Biochemist: What is the target, and where does the binder sit?

Structural biologist: It is a 3-hydroxyacyl-ACP dehydratase from Dyadobacter, an enzyme of fatty acid synthesis. The site comprises an exposed strand, a neighbouring helix and nearby loops. The structures and effects here are computed predictions, plausible but unverified by experiment.

Biochemist: The target sequence is: MIVSSKNFKYIVKIMPQELYQIKNIVLVDGQLVSEVWVNAGHSVFEGHFPGSPVTPGVMQLQMVRDILSAYLAKPLRLKSLRTCKFLEVMNPASSPAMTITIRYKEEHEIEVTASGKGNDAIFFKMQATYA

The starting minibinder, our first baseline, is: MRRRRFRLRAPNAIIDIEVLINDKTGAYRLFDASYTPLPGSDDDGDEDDIELIVRTVTRFMNYVRDLIRNQ

What does L30W+R65L do?

Structural biologist: Binder Leu30, on strand 3, rests against target Phe86, while binder Arg65, on the helix, grazes target Phe49 and Pro50. The pair is expected to hurt. No reliable pose emerges, and neither change can be blamed alone.

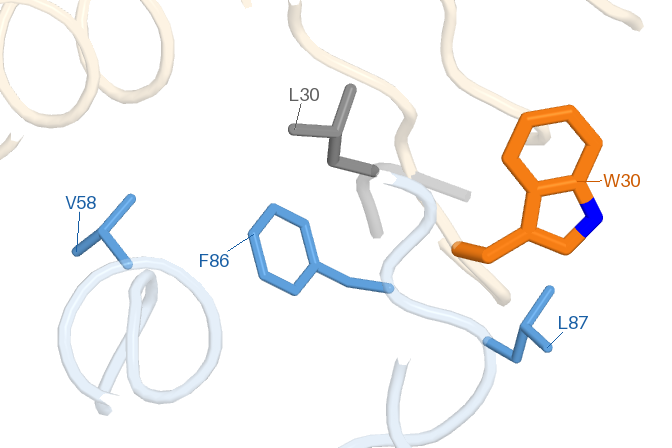
L30W near target Val58, Phe86 and Leu87, with the old side chain gray, the new one orange and target residues blue. Dashes in these pictures mark polar contacts in a single prediction; the text goes by what most predictions agree on, which may be fewer bonds.

Biochemist: And I50Y?

Structural biologist: Ile50, on the binder's helix, lies against target Gln62, Arg65 and Leu78. Tyrosine is predicted to diminish binding. The binder's placement becomes uncertain, perhaps because the ring is too bulky here.

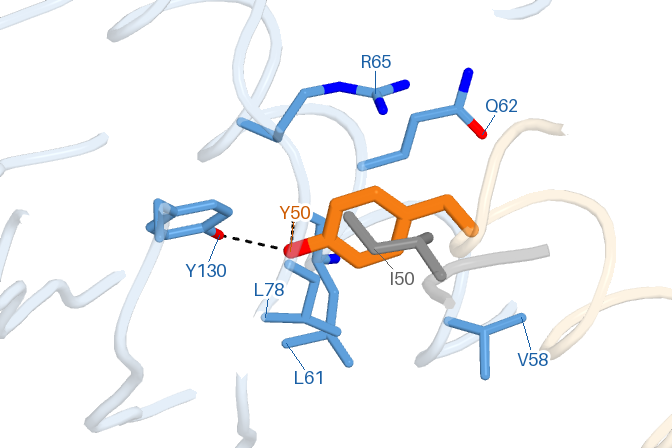
I50Y among target Val58, Leu61, Gln62, Arg65, Leu78 and Tyr130.

Biochemist: What about L30F?

Structural biologist: This replaces the leucine touching target Phe86, and it is expected to hurt. There is no dependable pose to inspect, though a rigid ring may fit less easily than leucine.

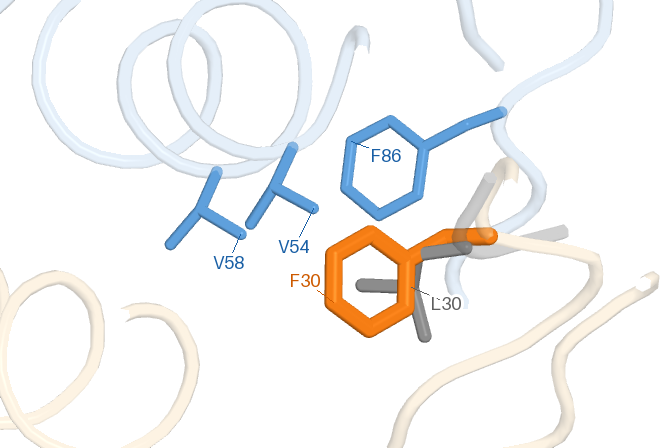
L30F beside target Val54, Val58 and Phe86.

Biochemist: How does A33L fare?

Structural biologist: Binder Ala33, on strand 3, shares a backbone hydrogen bond with target Cys84. Leucine is predicted to boost binding greatly, and this variant becomes the baseline. It keeps that bond and reaches target Leu81 and Phe86, probably filling hydrophobic space that alanine leaves empty.

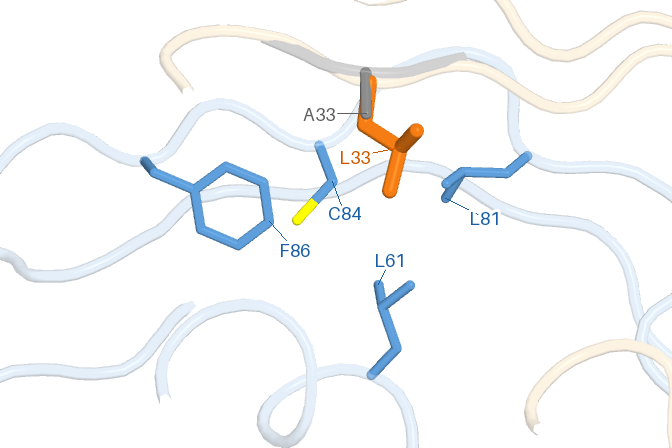
A33L with target Leu61, Leu81, Cys84 and Phe86.

Biochemist: On that baseline, what about L30F+D48N?

Structural biologist: Binder Leu30 meets target Phe86, and Asp48, in a binder loop, forms a salt bridge with target Arg65. Together the changes are expected to hurt. Phe30 touches target Val54, Val58 and Phe86, but the bridge disappears, and target Phe86 loses its contacts with binder Arg29 and Leu33. Crowding, the lost charge or both could be responsible.

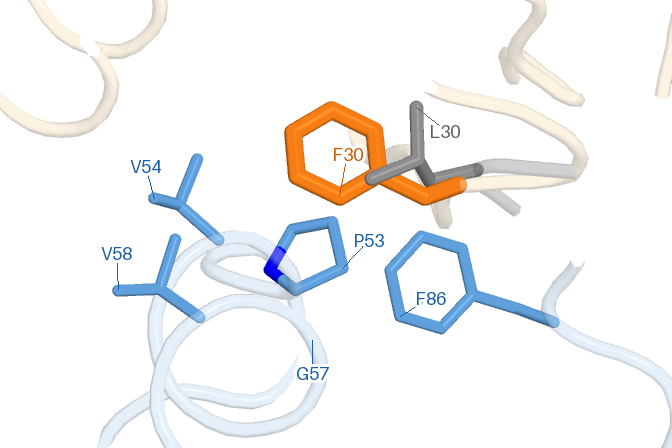
L30F with target Pro53, Val54, Gly57, Val58 and Phe86.

Biochemist: And R29M+L33F?

Structural biologist: Binder Arg29 hydrogen-bonds to the backbone of target Phe86 and Leu87 and touches target Val89; binder Leu33 contacts target Leu81 and Phe86. This variant is predicted to diminish binding sharply, leaving no trustworthy pose. Methionine cannot supply arginine's hydrogen bonds, and phenylalanine may overfill the space, but their effects cannot be separated.

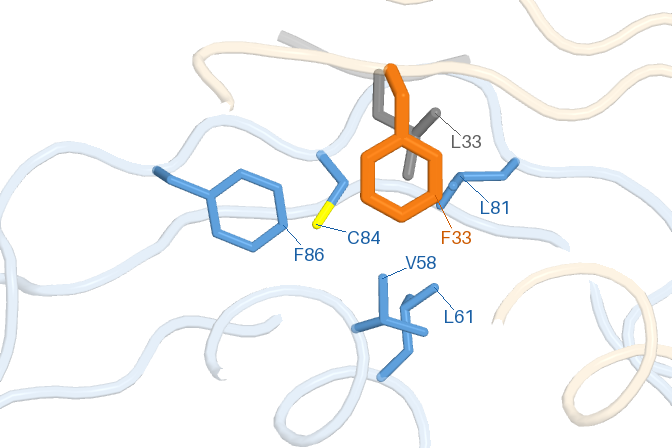
L33F among target Val58, Leu61, Leu81, Cys84 and Phe86.

Biochemist: What happens with D49Y?

Structural biologist: Asp49, at the start of the binder's helix, only brushes target Leu78. Tyrosine is expected to hurt. It makes similarly little contact, while binder Asp48 gains target Arg77 and binder Val57 gains target Val54. These contacts do not explain the decline.

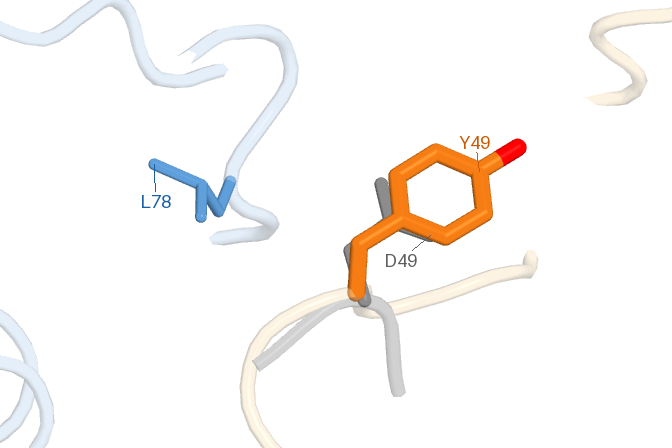
D49Y near target Leu78, with the old binder laid onto the new pose.

Biochemist: And D49P?

Structural biologist: Replacing that same aspartate beside target Leu78 is expected to help a great deal, giving a new baseline. Pro49 nestles against target Arg77 and Leu78. Binder Tyr35 also reaches that leucine, and binder Glu47 gains a backbone hydrogen bond to that arginine. Proline often suits a helix's first turn, and its rigidity may organize this corner.

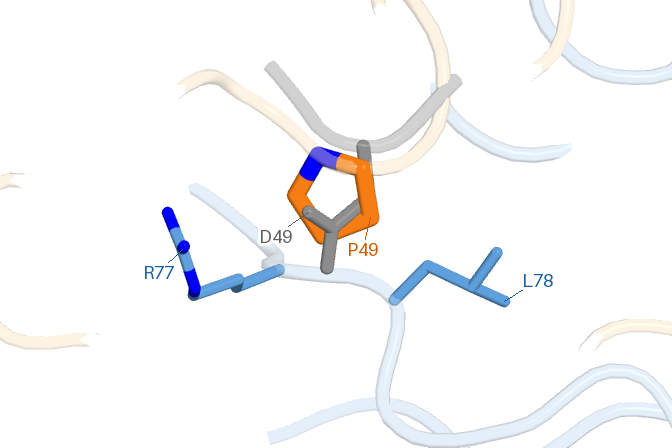
D49P beside target Arg77 and Leu78.

Biochemist: What does N12G do?

Structural biologist: Asn12 sits in a binder loop without lasting target contact. Predicted binding is about the same, so the baseline stays. Glycine makes no stable contact either, and a new one between binder Tyr35 and target Ser80 brings no evident benefit.

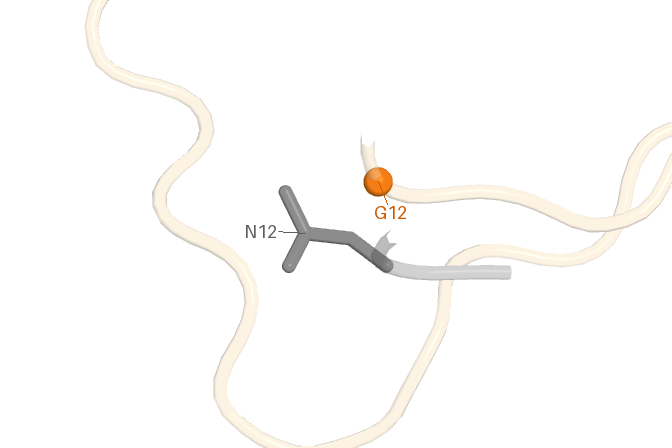
N12G, with no target residue close enough to draw.

Biochemist: How about Y28N?

Structural biologist: Binder Tyr28, on strand 3, skims the target loop from Pro50 to Pro53. The change is expected to be neutral and is not kept. Asparagine just grazes target Pro53, suggesting that the ring contributes little in this pose.

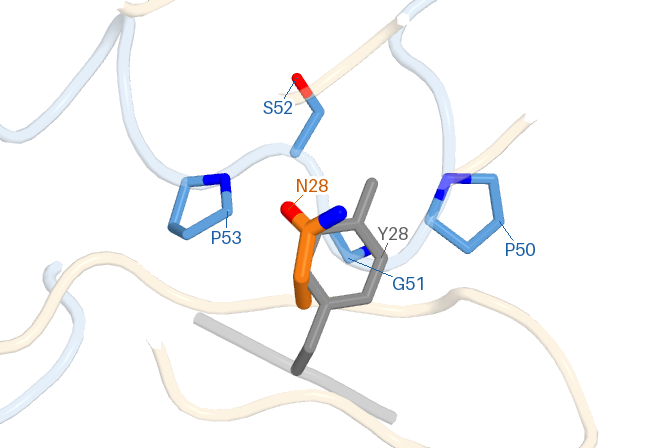
Y28N near target Pro50, Gly51, Ser52 and Pro53.

Biochemist: And Y28S+F31Y?

Structural biologist: Besides that tyrosine, this replaces binder Phe31, whose backbone pairs with target Phe86. Predicted binding holds level, and the baseline stands. Ser28 has no persistent contact, while Tyr31 retains the hydrogen bond, presumably because it needs only the backbone.

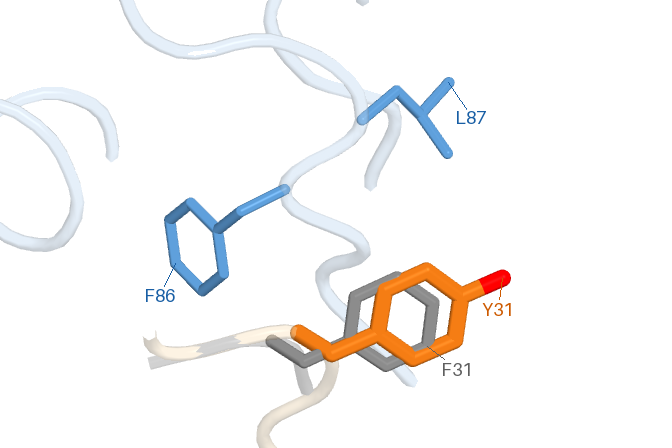
F31Y beside target Phe86 and Leu87.

Biochemist: What about P49D+I50D?

Structural biologist: Binder Pro49 touches target Arg77 and Leu78; binder Ile50 touches target Leu61, Gln62, Arg65 and Leu78. The combination is expected to hurt badly. Both aspartates still meet target Leu78, and Asp50 forms a salt bridge with target Arg65, but the other contacts go. So do those from binder Leu33 to target Phe86, binder Tyr35 to target Leu78 and binder Glu47 to target Arg77. A salt bridge apparently cannot repay the lost packing and rigidity.

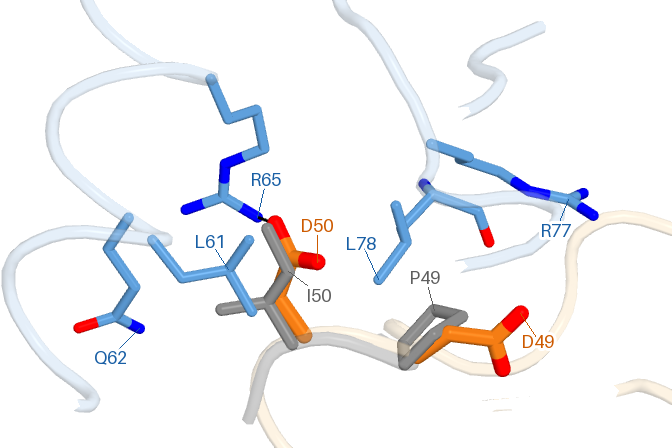
P49D+I50D with target Leu61, Gln62, Arg65, Arg77 and Leu78.

Biochemist: How does D32R fare?

Structural biologist: Binder Asp32, on strand 3, hydrogen-bonds to target Thr83 and forms a salt bridge with target Lys85. Reversing the charge is expected to make little difference, so aspartate stays. Arginine keeps the hydrogen bond and lies along the lysine, suggesting that this bridge is dispensable.

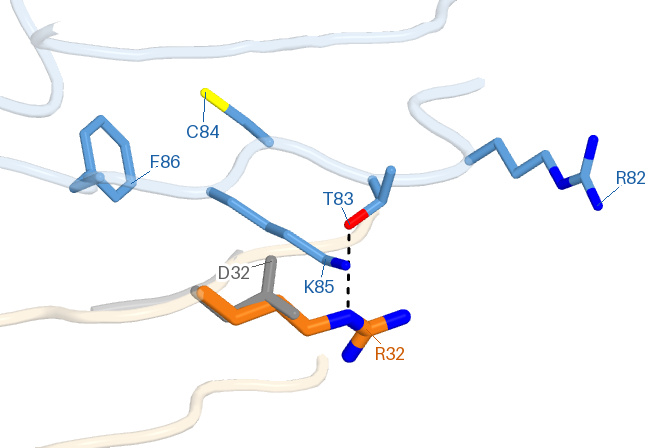
D32R alongside target Arg82 through Phe86.

Biochemist: And P11R?

Structural biologist: Pro11, in a binder loop, has no regular partner on the target. Predicted binding hardly moves, and the baseline remains. Arginine finds no partner either, probably being too distant.

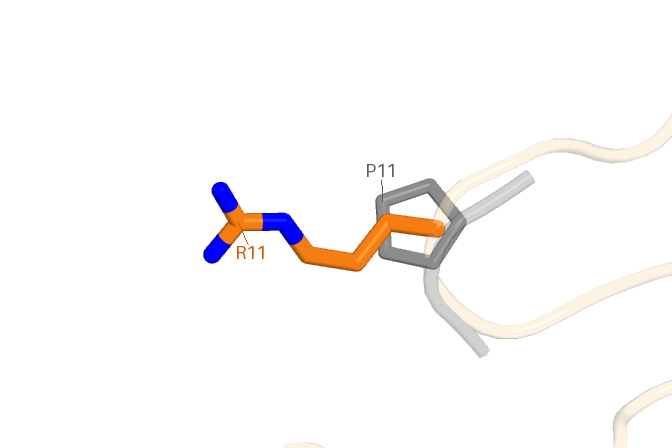
P11R, with no target residue within drawing range.

Biochemist: What about I17L?

Structural biologist: Binder Ile17 lies on strand 2, off the interface. The swap is expected neither to help nor to hurt, and is not carried forward. Leucine also stays clear of the target. Binder Arg29 gains target Pro53, and binder Val57 and Met61 gain target Val54, apparently to little effect.

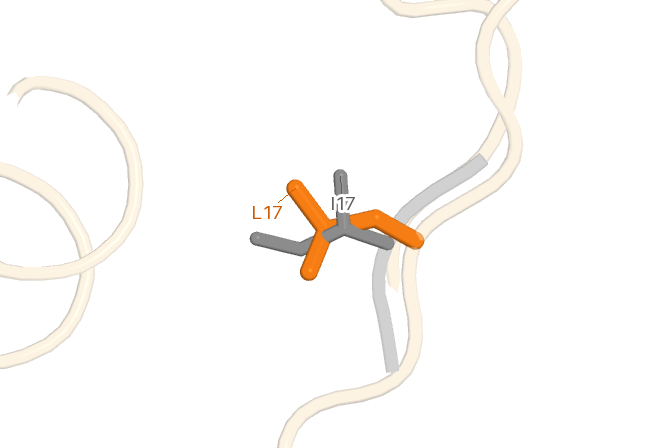
I17L, with no target residue near enough to show.

Biochemist: And F31L+V54H?

Structural biologist: Binder Phe31 pairs through its backbone with target Phe86, and the binder's Val54, on the helix, contacts target Val58. This variant is predicted to boost binding and becomes the baseline. Leu31 keeps the backbone bond, while His54 meets target Val54, Thr55 and Val58, hydrogen-bonding to the threonine. The pose shifts, and binder Arg29 loses its bonds to target Phe86 and Leu87. Histidine's reach and polarity may contribute, but no variant isolates either change.

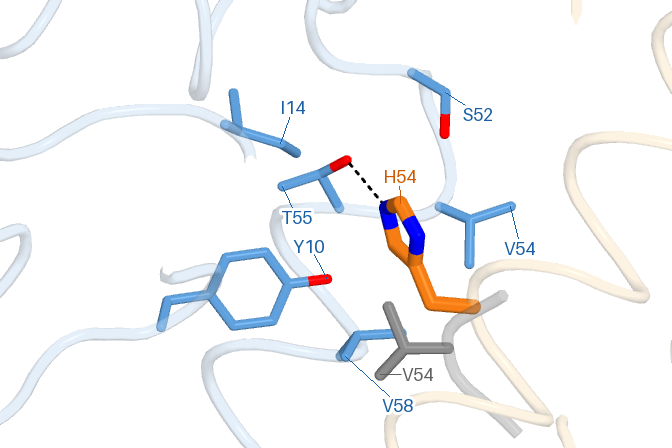
V54H among target Tyr10, Ile14, Ser52, Val54, Thr55 and Val58.

Biochemist: Which design ranks best overall?

Structural biologist: The one carrying F31L+A33L+D49P+V54H, predicted to bind far better than the start: MRRRRFRLRAPNAIIDIEVLINDKTGAYRLLDLSYTPLPGSDDDGDEDPIELIHRTVTRFMNYVRDLIRNQ

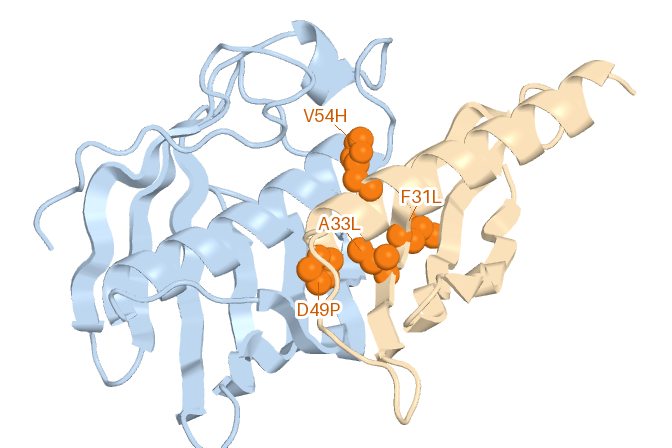
The whole final complex, target pale blue and binder pale orange, with side chains that differ from the start as orange spheres.

Biochemist: So what does this target want from a binder?

Structural biologist: The predictions favor a strand whose positions 31, 33 and 35 pair with the backbone of target Phe86, Cys84 and Leu81, with medium-sized aliphatic side chains nearby: binder Leu30, Leu33 and Ile50. They favor proline at binder position 49, against target Arg77 and Leu78, and binder His54 near target Thr55, at least alongside binder Leu31. In the best design, the binder's acidic Asp43 and Asp48 also complement target Arg77, Lys79 and Arg65.

Binder positions 11, 12, 17, 28 and 32 appear tolerant of the changes considered. The predictions disfavor aromatic rings at binder positions 30, 49 and 50. Phenylalanine at 33, aspartate at 50 and removal of the binder's Arg29, Asp48 or Arg65 also look risky, though that evidence comes only from paired changes.